Shaping a minibinder for a Paenibacillus acetyltransferase

The target, a GNAT family N-acetyltransferase from Paenibacillus, poses a problem of mixed chemistry. Its site sets nonpolar side chains among charged ones and beside a strand's backbone, so a binder must cover greasy surface while giving polar groups a substitute for the water they lose. Every structure and binding outcome here is computed, not measured.

Target sequence: MSNNVMIPVLTIRSVELGDCEAVTGLLREVGYPMTCGVMKEVMGTTREDSQANMMVAEMDGRVVGVIGMHTAQSLAYPDPAVQITMLVVSGEYRGEGIGKRLVACGEEWGRAQGCYHLFITGANNRIKQVEARAFYNRIGFEKQGYRFSKKLR

Starting minibinder, 76 residues: MRERRRRAEARLRRLKALPESERRAFLESLDPDELEDLAFAMGREGDPEAQEPYVRVLLMVMLRRRVPIDVVEDDR

Folding the sequences together gives this model.
């Protein structure tokens, strides 16, 4: 403790418009074709919507993760629940508990909104579904049924 | 997985060949999984900024329909 040991400081905070390039970069890193123009619109809309929130994880002055969420009515629950719509952690910083910390902040926000559940409506075709499933299971999410669909002709 | 990628790439080619006035209707006809596959195909093609105008219309359809953007790798 008395020597020159760097202890990384992880801060979870509300997103700011200045974070646009960093957040766009996180989404592009995982293969989404996000643009700064669209991301600025998303951030602006989120800022003006009391039922939505976007937070970033910052380490050593660098944005390394993002969570986006909103309250939504779910058929599975009588009260509104929090839907996580965006959760990305930089590959360079994975394995350090950042995703868990982001979700924990989302849980706190959800309780403040009067919600009792968090949910994700992840598609089965997501890249690295196995790793995402393991992550969510580890932090306490449970599988809720199956999704079936049929296109109308 | 190669079958799904081929389908997504074919949809991307179709989107690029459509007149601007037909692009939104085409995208609205896709289900969330198909939209996600198309987005990843577009991300593989190159810089999204250089792929205007069809990148923006895809993103706006996905955002309006609340198609999730969540990729979390092994995070402890």
């Amino acid at each position: 403790m008395s020597n020159n040991v760097m202890i990384p400081v992880l801060t979870i905070r509300s997103v700011e418009l200045g974070d646009c390039e960093a957040v766009t970069g996180l989404l592009r890193e995982v293969g989404y074709p996000m643009t700064c123009g669209v991301m600025k619109e998303v951030m602006g809309t989120t800022r003006e919507d009391s039922q939505a929130n976007m937070m970033v994880a910052e380490m050593d002055g660098r944005v390394v993760g993002v969570i986006g969420m909103h309250t939504a009515q779910s058929l599975a629950y009588p009260d509104p629940a929090v839907q996580i719509t965006m959760l990305v952690v930089s590959g360079e910083y994975r394995g350090e508990g950042i995703g868990k910390r982001l979700v924990a902040c989302g849980e706190e926000w959800g309780r403040a909104q009067g919600c009792y559940h968090l949910f994700i409506t992840g598609a089965n075709n997501r890249i690295k579904q196995v790793e995402a499933r393991a992550f969510y299971n580890r932090i306490g999410f449970e599988k809720q049924g199956y999704r079936f669909s049929k296109k109308l002709r | 997985m190669r079958e799904r990628r081929r389908r997504a790439e074919a949809r991307l080619r179709r989107l690029k060949a459509l007149p601007e006035s037909e692009r939104r209707a085409f995208l609205e006809s896709l289900d969330p999984d198909e939209l996600e596959d198309l987005a990843f195909a577009m991300g593989r093609e190159g810089d999204p900024e250089a792929q205007e105008p069809y990148v923006r219309v895809l993103l706006m359809v996905m955002l309006r329909r609340r198609v999730p953007i969540d990729v979390v790798e092994d995070d402890r």

Each candidate makes changes in the reference, the best binder so far, and is compared with it.

Problem. Which direction does predicted binding move with Met60→Glu + Arg76→Tyr?

Solution. Nowhere; it stays about flat, and the reference stands. In helix 4, Glu60 brings a negative charge near the target's Glu41, while the terminal Tyr76 rests against the target's Arg138. Repulsion and new packing may cancel, or both may matter little.

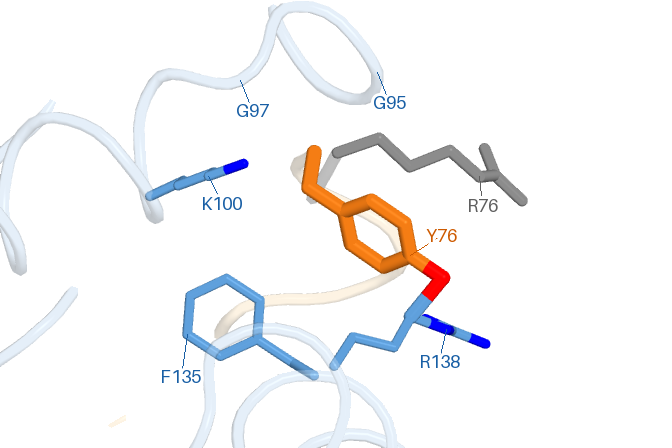
Arg76→Tyr, with the old side chain gray, the new one orange, and target residues including Gly95, Phe135 and Arg138 blue. Only one of the repeated predictions is pictured each time, with dashes for its possible hydrogen bonds; only those that persist from model to model count as bonds in the text.

Problem. Does Leu59→Met + Leu63→His + Val71→Pro impair predicted binding?

Solution. No, it greatly improves predicted binding, and this candidate becomes the reference. In helix 4, His63 keeps leucine's contact with target Val42 and adds a hydrogen bond to Thr45. Met59 still covers target Pro33 and Met34 but leaves Val38. In the tail, Pro71 lacks an amide hydrogen and loses valine's backbone bond to target Leu87. Histidine plausibly suits its partly polar patch, though no change is tested alone.

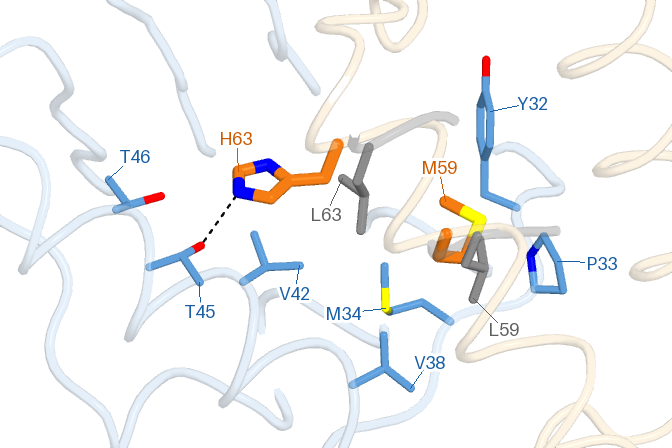
Leu59→Met + Leu63→His, with target Pro33, Met34, Val38, Val42 and Thr45.

Problem. Determine whether modelled binding rises after Arg56→Tyr + Asp75→Glu.

Solution. No, it stays about level, and neither change is kept. Tyr56 in helix 4 trades a salt bridge with target Glu41 for a hydrogen bond. Glu75, at a previously unattached tail position, reaches the target's Phe135 and the backbone of Gly95 and Gly99, without net benefit.

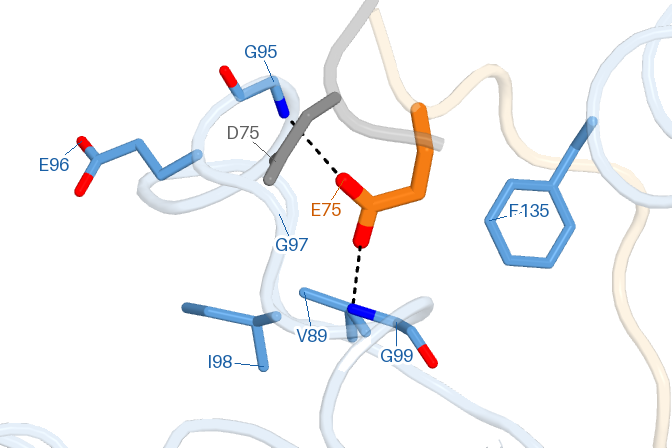
Asp75→Glu, with the old binder overlaid on the new pose near target Gly95, Gly99 and Phe135.

Problem. Which way does computed binding move with Asp70→Ile + Arg76→Asp?

Solution. It hardly moves, so the reference remains. In the tail, Ile70 lies along target Ile84 through Leu87 and against Ile120, where aspartate makes only glancing contact. Asp76 finds no lasting partner. The contacts do not explain why the extra packing brings no gain.

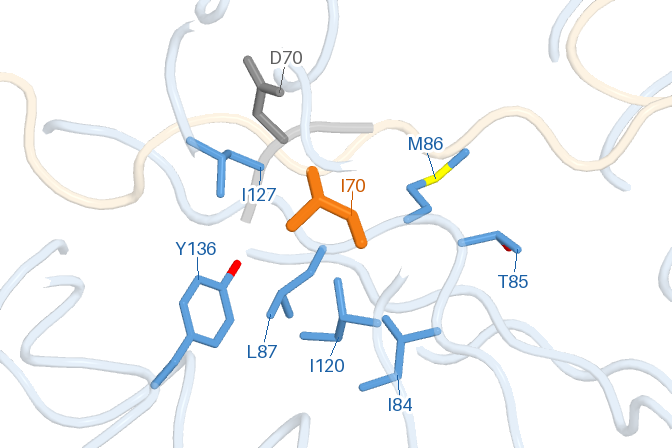
Asp70→Ile, with target Ile84, Thr85, Met86, Leu87 and Ile120.

Problem. Does Asp31→Gln + Val55→Trp + Asp75→Arg impair predicted binding?

Solution. Yes, severely, and the changes are dropped. Gln31, in a loop, grazes target Lys151 as aspartate does, and Arg75 gains a salt bridge with target Glu131. Trp55 in helix 4 adds target Val38 to valine's contacts, but the binder's Ala39 and Met59 both lose target Pro33. The bulky indole may be crowding its neighbours out of place.

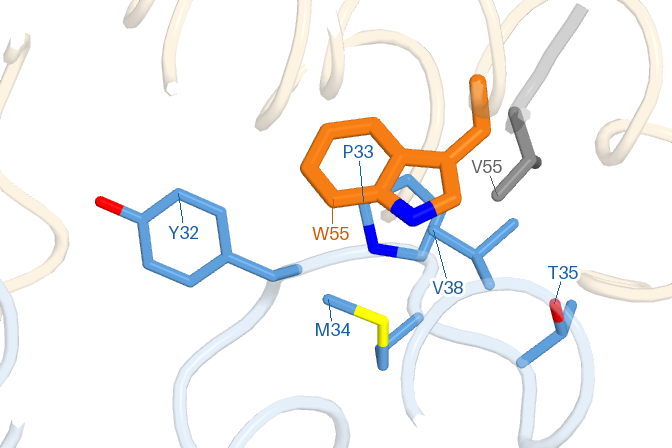
Val55→Trp, with target Pro33, Met34 and Val38.

Problem. Determine whether predicted binding rises after Arg4→Ala + Phe40→Asp + Asp74→Thr.

Solution. No, it falls steeply, and the reference is retained. Phe40 in helix 3 covers target Gly31 and Tyr32, whereas Asp40 holds nothing steadily. Ala4 in helix 1 gives up a faint contact with target Asn125, and Thr74 in the tail gains a backbone bond to target Gly95. Replacing an aromatic ring with a small, charged group is the likeliest cost.

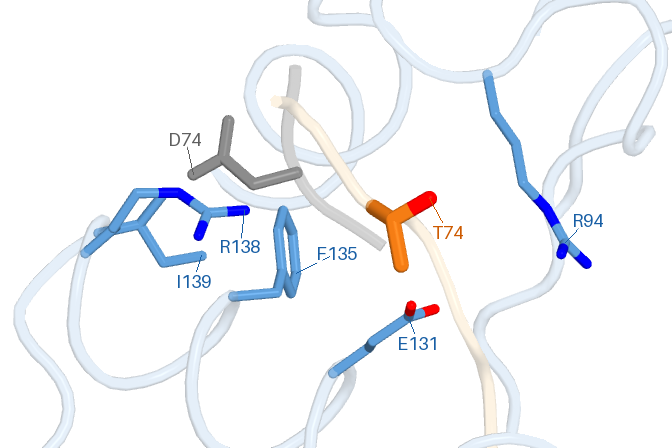
Asp74→Thr, with target Arg94, Glu131 and Phe135.

Problem. Which direction does modelled binding move with Met42→Phe + Asp74→Arg?

Solution. It stays roughly flat, and neither change carries forward. Phe42 in helix 3 sits on target Pro33 just as methionine does, and Arg74 merely brushes target Arg94. Either nonpolar side chain seems adequate at binder position 42.

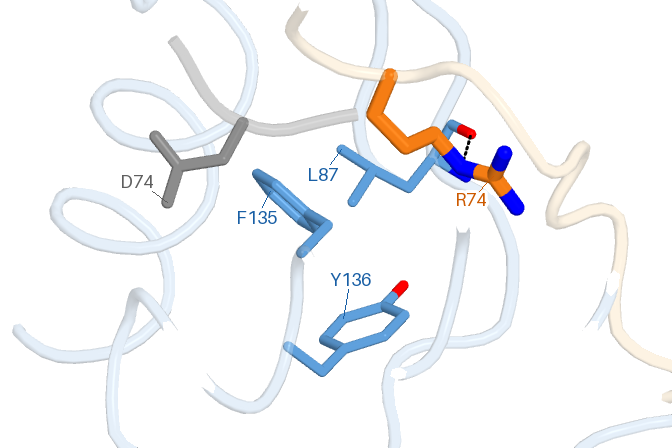
Asp74→Arg, with the old binder overlaid on the new pose near target Leu87, Phe135 and Tyr136.

Problem. Does Phe40→Thr + Asp74→Tyr impair computed binding?

Solution. Yes, it does, and the candidate is set aside. Thr40 only skims target Gly31 and loses Tyr32, while Tyr74 makes faint contacts where aspartate has no steady ones. A second decline on removing Phe40, now without adding charge there, suggests that the ring's broad surface matters.

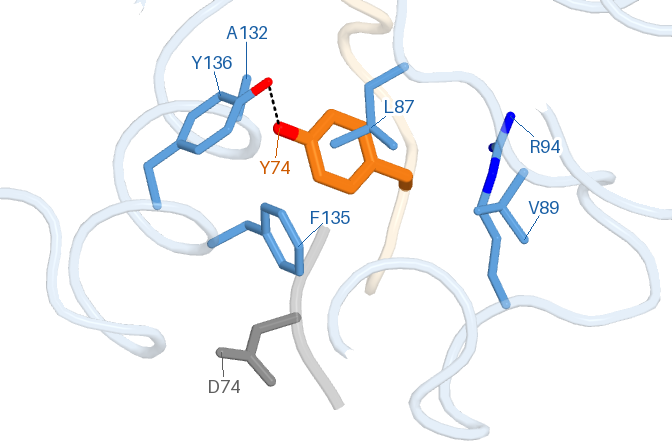
Asp74→Tyr, with the old binder overlaid on the new pose near target Arg94, Ala132 and Phe135.

Problem. Determine whether predicted binding rises after Pro68→Leu + Glu73→Asn.

Solution. Yes, it rises, and both tail changes enter the reference. Leu68 settles against target Thr85 and Gly122, which proline only grazes. Asn73 removes a negative charge near target Glu131 and hydrogen bonds to Arg94. Closer packing and relief of repulsion could each contribute.

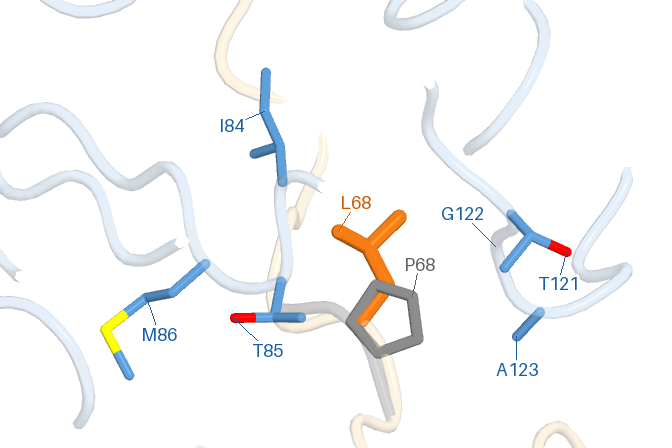
Pro68→Leu, with target Thr85, Thr121 and Gly122.

Problem. Which direction is binding expected to move with Glu36→Ile + Pro71→Glu?

Solution. Essentially nowhere, so the reference holds. Glu71 restores the backbone bond to target Leu87 and forms a salt bridge with Arg94. However, Ile36 in helix 3 cannot keep glutamate's hydrogen bond to target Tyr32, and binder Arg66 loses its salt bridge with target Asp49. Gains and losses may balance.

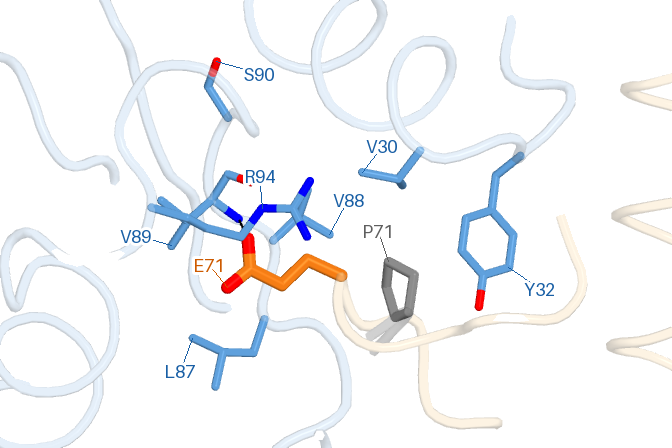
Pro71→Glu, with target Val30, Leu87 and Arg94.

Problem. Does Ala39→Tyr + Arg66→Asp impair modelled binding?

Solution. Yes, by a wide margin, and both changes are discarded. Arg66, in the loop after helix 4, pairs with target Asp49 and lies against His70 and Thr85. Asp66 hydrogen bonds to that histidine but cannot form the salt bridge. In helix 3, Tyr39 reaches target Tyr32 while binder Phe40 loses it. Charge reversal, crowding or both may be responsible.

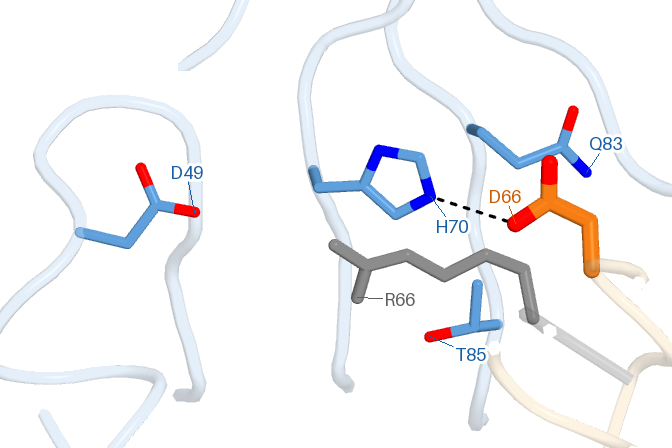
Arg66→Asp, with target Asp49, His70, Gln83 and Thr85.

Problem. Determine whether computed binding rises after Pro48→Leu + Val72→Phe.

Solution. Yes, it rises, giving a new reference. In the tail, Val72 contacts only target Lys128. Phe72 adds a backbone bond to that residue and spreads across target Glu131, Ala132, Phe135 and Tyr136. Leu48, in a loop, keeps proline's contacts with target Arg28 and Pro33. The ring's fit against a partly aromatic helix is a plausible cause, but the two changes are not separated.

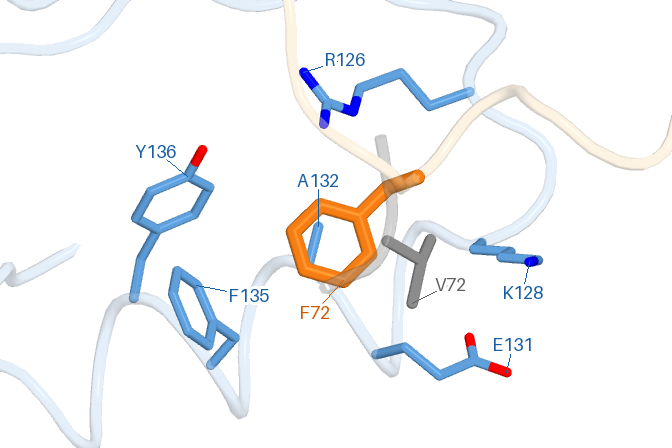
Val72→Phe, with target Lys128, Glu131, Ala132, Phe135 and Tyr136.

Problem. Which direction does predicted binding move with Glu52→Tyr + Arg76→Glu?

Solution. Downward, so the reference is unchanged. Glu52 in helix 4 hydrogen bonds to target Thr35 and rests on Val38. Tyr52 touches both only lightly, and binder Val55 loses target Met34 and Val38. Binder residue 76 has no steady partner before or after, which points to position 52 as the probable cause.

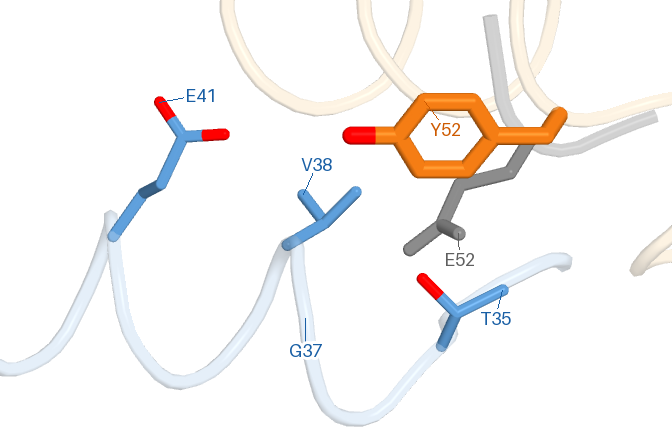
Glu52→Tyr, with target Thr35, Val38 and Glu41.

Problem. Does His63→Ser + Leu68→Ile impair predicted binding?

Solution. Yes, greatly, and neither change is kept. The short Ser63 loses histidine's contacts with target Val42 and Thr45. Ile68 meets target Gln83 instead of leucine's partners, Thr85 and Ile120 through Gly122, perhaps because it branches closer to the backbone. The whole binder also shifts, making cause and consequence hard to separate.

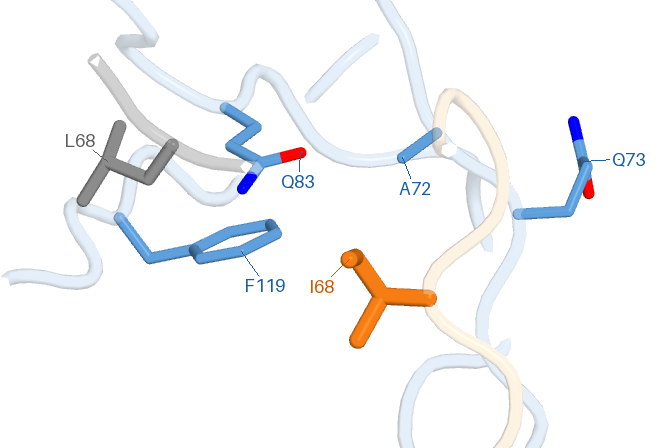
Leu68→Ile, with the old binder overlaid on the new pose near target Ala72, Gln73, Gln83 and Phe119.

Problem. Determine whether modelled binding rises after Gly43→Met + Leu68→Asp.

Solution. No, it falls sharply, and the reference stays. Asp68 replaces leucine's packing with hydrogen bonds to target Gln83, Thr121 and Gly122. Met43 in helix 3 presses on target Arg28 and Gly31 through Pro33, where glycine makes little contact. The new bonds may not repay stripping water from a carboxylate, and methionine may also be too large.

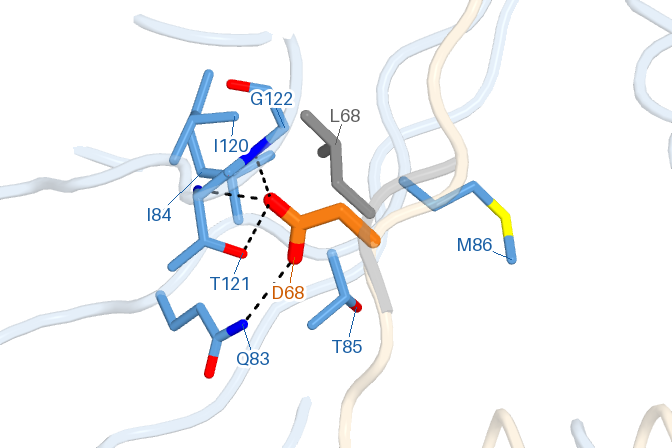
Leu68→Asp, with target Gln83, Thr85, Thr121 and Gly122.

Problem. Which way does computed binding move with Leu48→Pro + Arg66→Phe?

Solution. Far downward, and the candidate is dropped. Pro48 still meets target Arg28 and Pro33. Phe66 loses arginine's salt bridge with target Asp49 and hydrogen bond to His70, and the binder shifts position. Since earlier references accommodate Pro48, losing arginine is the more likely explanation.

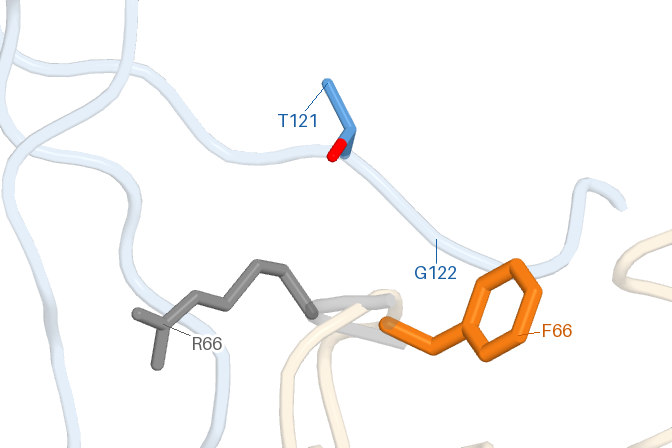
Arg66→Phe, with the old binder overlaid on the new pose near target Thr121 and Gly122.

The best design overall carries Pro48→Leu + Leu59→Met + Leu63→His + Pro68→Leu + Val71→Pro + Val72→Phe + Glu73→Asn. It is predicted to bind far better than the start, with a confidently modelled interface.

Final sequence: MRERRRRAEARLRRLKALPESERRAFLESLDPDELEDLAFAMGREGDLEAQEPYVRVLMMVMHRRRVLIDPFNDDR

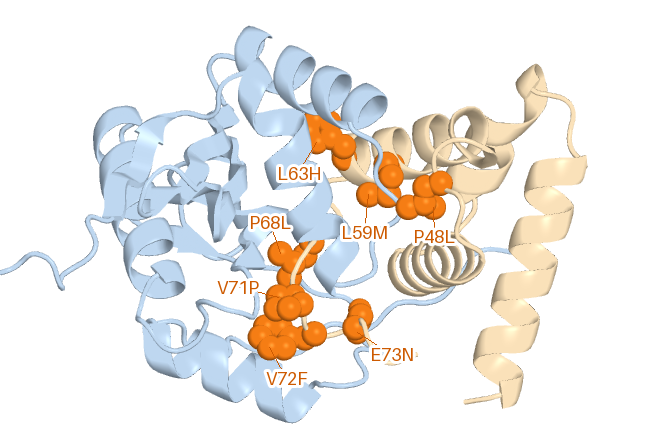
The final complex, with the target pale blue, the binder pale orange, and side chains that differ from the start as orange spheres.

The predictions favor close nonpolar cover over the target's Gly31 to Met34 loop, supplied by the binder's aromatic Phe40 and modestly sized Ala39, Val55 and Met59. Beside that patch they favor polar side chains that reach specific partners: binder Glu52 for target Thr35, binder His63 for target Thr45, and binder Arg66 for target Asp49. In the favored tail, Ile69 pairs its backbone with target Thr85 and Leu87, Leu68 offers nonpolar bulk near target Gly122, Phe72 lays a ring against target Phe135 and Tyr136, and Asn73 avoids repelling target Glu131.

Because the changes come in groups, these assignments are inferences. On the binder, the predictions argue against small polar residues at 40 and 63, large rings at 39, 52 and 55, loss of the positive charge at 66, and isoleucine or aspartate at 68. They show no clear reward for extra contacts from the last three residues of the tail.